# Redesigning an antibody against stage III sporulation protein D

The target is stage III sporulation protein D from Eubacteriales, possibly a single domain of it: MERWAYEYFRRCEIEERCKQEAEWLLDHPKDGVRKIAGEFCISKSQVHRDLHELKHIDDDLYIQCRNILRRHRRSR

The starting binder is an antibody Fv: VH: QVQLVQSGAEVKKPGASVKVSCKASGYTVDDYDMHWVRQAPGQGLEWMGRIYFDTGYTKYAPRLQDRVTMTRDTSTSTVYMELSSLRSEDTAVYYCARDDIGTLDYWGQGTTVTVSS VL: DVVMTQSPLSLPVTLGQPASISCKSSQSLLSSDGYNYLNWFQQRPGQSPRRLIYEGSNRGSGVPDRFSGSGSGTDFTLKISRVEAEDVGVYYCMQLLKSPFTFGQGTRLEIK

All structures and outcomes here are computed predictions, with no laboratory measurement behind them. Numbering runs sequentially along each chain, and residues without a heavy-chain or light-chain label belong to the target.

The antibody sits on a mostly helical surface rich in arginine. Heavy-chain Asp33 forms salt bridges with target Arg66 and Arg70, heavy-chain Asp100 with Arg74, and light-chain Glu55 with Arg71. Heavy-chain Ile101 lies among Asn67, Arg70, Arg71 and Arg74, while heavy-chain Tyr52 and Tyr57 cover the region around target Lys55. Each mutant is built on, and compared with, the best design so far, called the working design.

## 1. Heavy-chain D33A and I101D

When you put these replacements into the binder, predicted affinity falls sharply. No reliable bound structure emerges, so the cause is uncertain. Alanine cannot keep the salt bridges to Arg66 and Arg70, and aspartate lacks isoleucine's nonpolar surface.

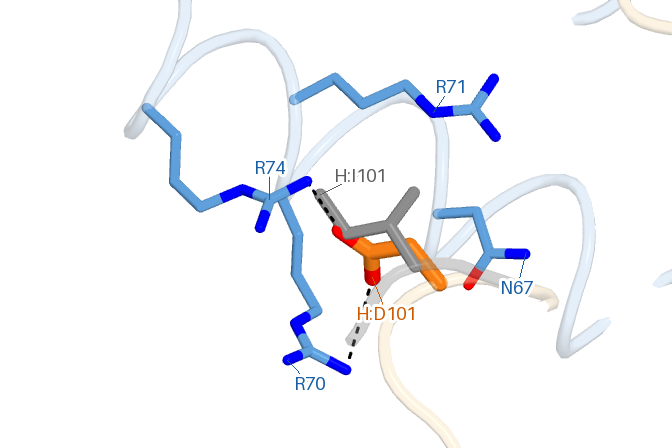
Heavy-chain I101D (old side chain gray, new orange) with target Asn67, Arg70, Arg71 and Arg74 (blue). Only one of the repeated predictions is pictured each time, with dashes for its possible hydrogen bonds; a bond that most other predictions lack is treated as absent in the text.

## 2. Light-chain S32M and Y35E

Predicted affinity after this CDR-L1 pair stands below that of the working design. Methionine rests against Leu26 and Asp27, where serine only grazed the target. Glutamate still lies against Arg71 but forms no salt bridge, so it may be a poor trade for the aromatic ring.

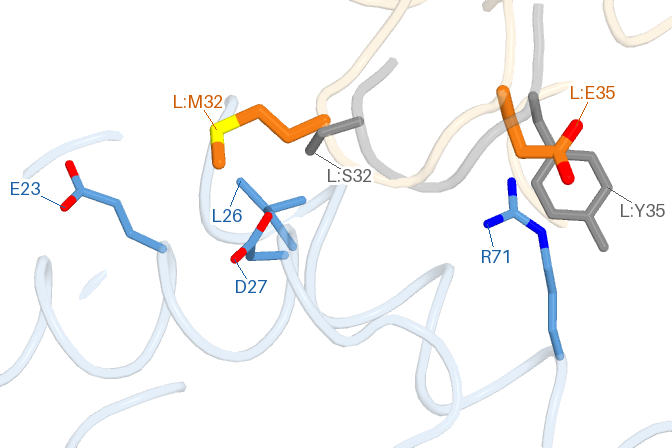
Light-chain S32M and Y35E with target Glu23, Leu26, Asp27 and Arg71.

## 3. Heavy-chain Y32M, light-chain Y35W and S99R

In modelled binding, this mutant is severely impaired. Previously, heavy-chain Tyr32 brushed Arg70 and Arg74, light-chain Tyr35 leaned on Arg71, and light-chain Ser99 made a backbone hydrogen bond to Asp60. The mutant cannot be placed confidently, so contacts cannot explain the loss.

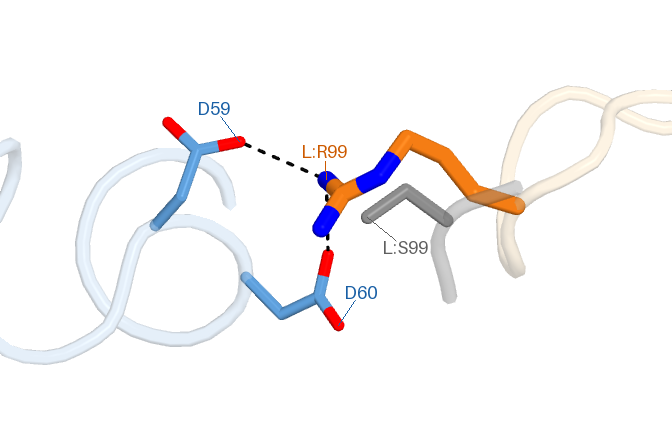
Light-chain S99R with target Asp59 and Asp60.

## 4. Heavy-chain I101L

When you put I101L into CDR-H3, predicted affinity roughly holds. Leucine, similarly sized and nonpolar, touches the same residues as isoleucine, although some contacts elsewhere drop out. The starting design remains the working design.

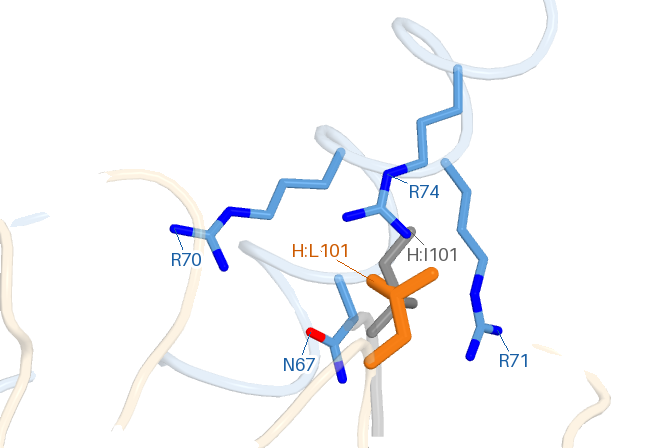
Heavy-chain I101L with target Asn67, Arg70, Arg71 and Arg74.

## 5. Heavy-chain T55D

Computed affinity after T55D stands above that of the working design. This CDR-H2 threonine had no stable partner, whereas aspartate forms a salt bridge with target Lys55. The new pairing apparently outweighs the loss of the bridge between heavy-chain Asp33 and Arg70. T55D is carried forward.

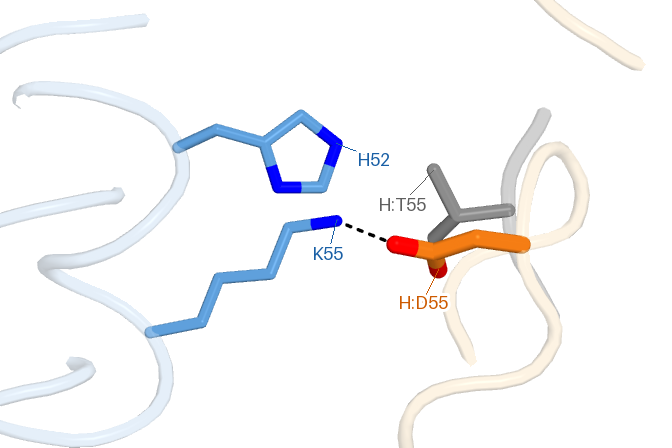
Heavy-chain T55D with target His52 and Lys55.

## 6. Heavy-chain D33Y, D55G and Y57H

Binding-wise, this mutant is predicted to be greatly impaired. Tyrosine touches Ile63 and Arg66 but gives up the salt bridge, and glycine removes the pairing with Lys55. Histidine still meets Lys55 but loses His56 and the hydrogen bond to the Lys55 backbone. Any of these losses could contribute.

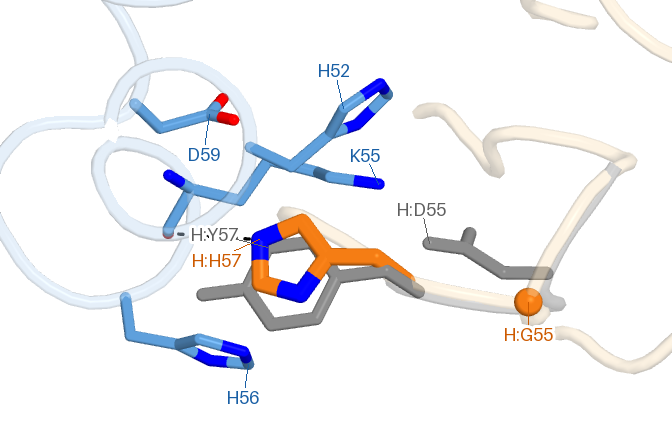
Heavy-chain Y57H and D55G with target His52, Lys55, His56 and Asp59.

## 7. Heavy-chain Y52H, K59R and I101V

When you make these replacements, expected affinity falls. Arginine gains a salt bridge to Asp59, and valine keeps isoleucine's partners. Histidine exchanges tyrosine's broad contact with Lys55, Asp59, Tyr62, Ile63 and Arg66 for a hydrogen bond to Arg70. That is the likeliest cause, though it is not tested alone.

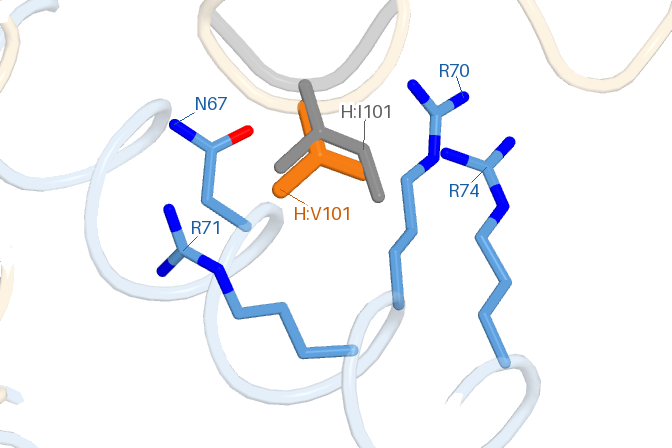
Heavy-chain I101V with target Asn67, Arg70, Arg71 and Arg74.

## 8. Light-chain E55D

Predicted affinity after E55D stands about level with that of the working design. The shorter acid in CDR-L2 still pairs with Arg71, suggesting that either length serves. Glutamate stays.

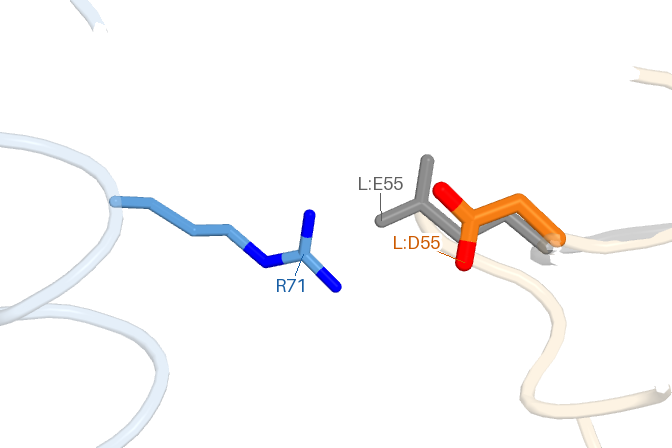
Light-chain E55D with target Arg71.

## 9. Heavy-chain D31F and Y57A, light-chain S99R

In modelled binding, this mutant is impaired. Phenylalanine preserves the backbone hydrogen bond to Arg70, and arginine gains salt bridges to Asp59 and Asp60. Alanine, however, surrenders most of tyrosine's hold on Lys55 and His56, and heavy-chain Asp100 loses Arg74. These losses may outweigh the new charge pairs.

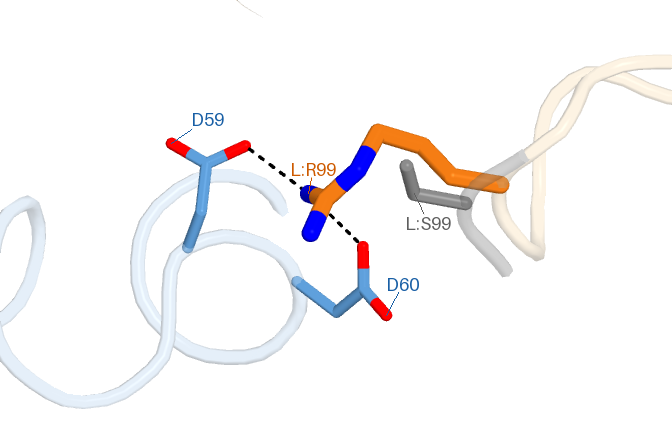
Light-chain S99R with target Asp59 and Asp60.

## 10. Heavy-chain I101L

When you put I101L into the design now carrying T55D, computed affinity hardly moves. Leucine again keeps isoleucine's partners while a few contacts elsewhere lapse. The working design is unchanged.

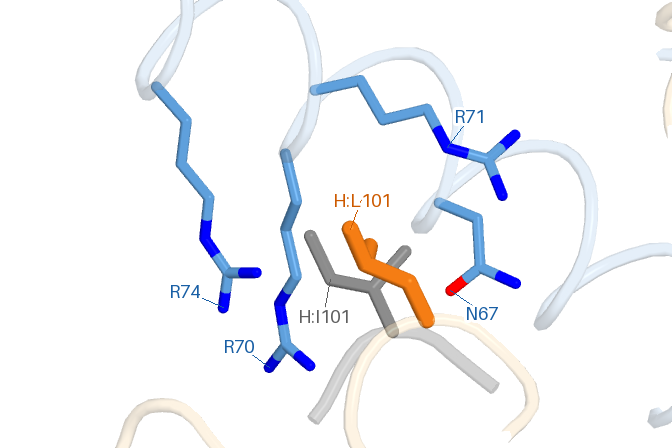
Heavy-chain I101L with target Asn67, Arg70, Arg71 and Arg74.

## 11. Heavy-chain I101D and light-chain Y35R

Predicted affinity after this pair stands far below that of the working design. Aspartate pairs with Arg71 but no longer lies against Arg70 or Arg74. The new arginine brings positive charge close to Arg71, and light-chain Tyr37 loses its hydrogen bonds to Asn67 and Arg71. Lost packing and repulsion are both plausible causes.

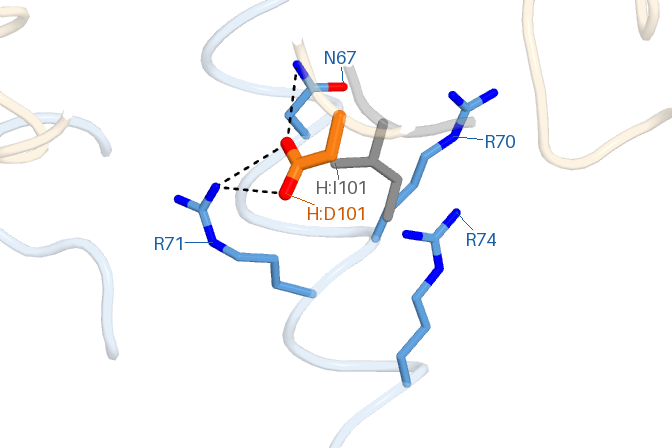
Heavy-chain I101D with target Asn67, Arg70, Arg71 and Arg74.

## 12. Heavy-chain G102N

Binding-wise, the G102N mutant is predicted to be impaired. Asparagine hydrogen-bonds to Asn67, which glycine scarcely reached, so the contacts do not explain the decline. An added hydrogen bond need not be a net gain.

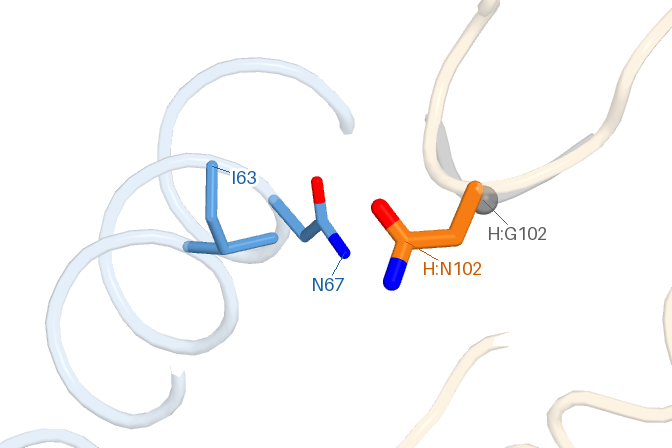
Heavy-chain G102N with target Ile63 and Asn67.

## 13. Heavy-chain I101L and light-chain Y37W

When you introduce this pair, predicted affinity rises. Leucine retains isoleucine's contacts. In CDR-L1, tryptophan trades tyrosine's hydrogen bonds to Asn67 and Arg71 for packing against Ile63 and Gln64. Since I101L alone changes little, the larger ring probably supplies the gain. Both replacements are kept.

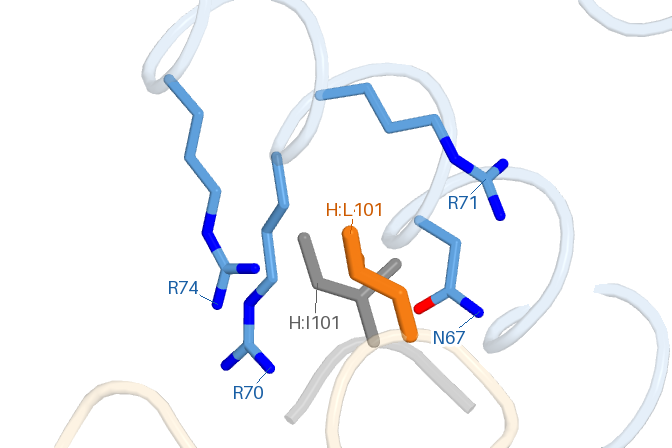
Heavy-chain I101L with target Asn67, Arg70, Arg71 and Arg74.

## 14. Heavy-chain F53D and G102N, light-chain L97F

Computed affinity after these replacements stands above that of the working design. Aspartate turns an unengaged CDR-H2 position into a salt-bridge partner for Arg66 and Arg70. Asparagine again bonds to Asn67, while the light-chain phenylalanine only skims Asp60 and Gln64, loosening leucine's contact with the latter.

The new acid is an attractive explanation, since G102N alone was unfavorable in an earlier design, but its effect is not isolated. All three are carried forward.

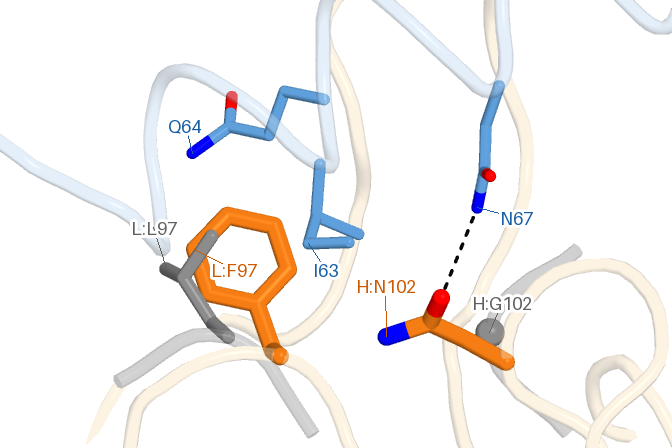
Light-chain L97F and heavy-chain G102N with target Ile63, Gln64 and Asn67.

## 15. Heavy-chain D54L, D55S and Y57F

In modelled binding, this mutant is impaired. Both aspartates had hydrogen-bonded to His52 and paired with Lys55, and neither leucine nor serine maintains those bonds. Phenylalanine preserves the ring's contact with Lys55 and His56, so the missing acids are the likelier cause.

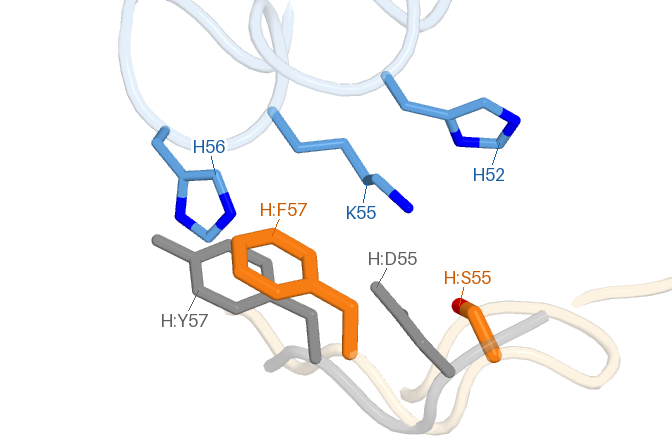
Heavy-chain Y57F and D55S with target His52, Lys55 and His56.

## 16. Heavy-chain Y52Q, D53E and L101D

When you put these into the binder, predicted affinity falls steeply, and no dependable complex is available to explain why. Glutamine removes the ring that lay against Lys55, Tyr62 and Ile63. Glutamate lengthens the acid that paired with Arg66 and Arg70, and aspartate replaces the nonpolar surface facing Asn67 and Arg71.

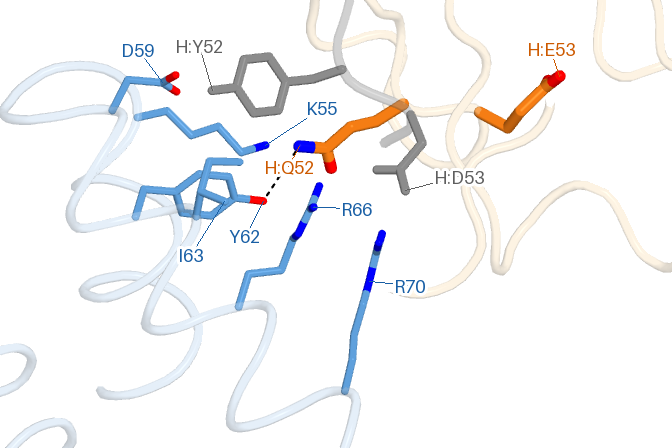
Heavy-chain Y52Q and D53E with target Lys55, Asp59, Tyr62, Ile63, Arg66 and Arg70.

## What this target wants

The best design is mutant 14, predicted to bind far better than the start. It carries heavy-chain F53D, T55D, I101L and G102N with light-chain Y37W and L97F.

Its sequence is: VH: QVQLVQSGAEVKKPGASVKVSCKASGYTVDDYDMHWVRQAPGQGLEWMGRIYDDDGYTKYAPRLQDRVTMTRDTSTSTVYMELSSLRSEDTAVYYCARDDLNTLDYWGQGTTVTVSS VL: DVVMTQSPLSLPVTLGQPASISCKSSQSLLSSDGYNWLNWFQQRPGQSPRRLIYEGSNRGSGVPDRFSGSGSGTDFTLKISRVEAEDVGVYYCMQLFKSPFTFGQGTRLEIK

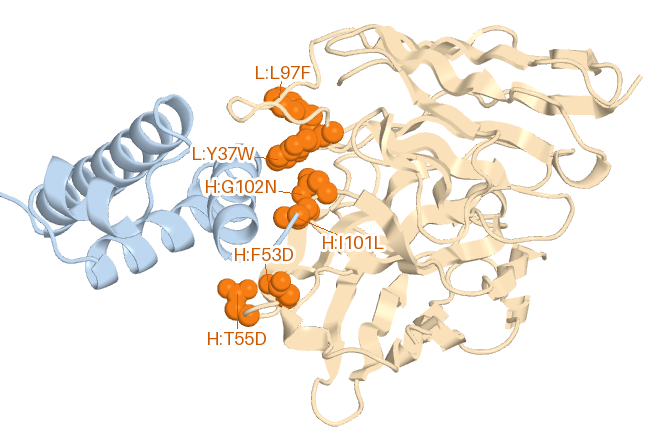
The final complex, with the target pale blue, the binder pale orange and side chains changed from the start as orange spheres.

The predictions favor acids facing the target's basic residues. Heavy-chain Asp33 and Asp53 meet target Arg66, with the latter acid also reaching Arg70, and heavy-chain Asp54 and Asp55 meet target His52 and Lys55. Heavy-chain Asp100 pairs with Arg74, and either acid at light-chain position 55 serves Arg71.

They also favor substantial packing surfaces: aromatic rings at heavy-chain positions 52 and 57 around target Lys55, light-chain Tyr35 against Arg71, and light-chain Trp37 over Ile63, Gln64 and Asn67. Heavy-chain position 101 suits isoleucine or leucine, probably because arginine offers a hydrocarbon stem as well as a charge.

The predictions argue against aspartate at heavy-chain position 101, positive charge beside Arg71, and stripping CDR-H2 of its rings or acids. These warnings come from combined replacements, so each is less certain than the single-replacement evidence for heavy-chain Asp55.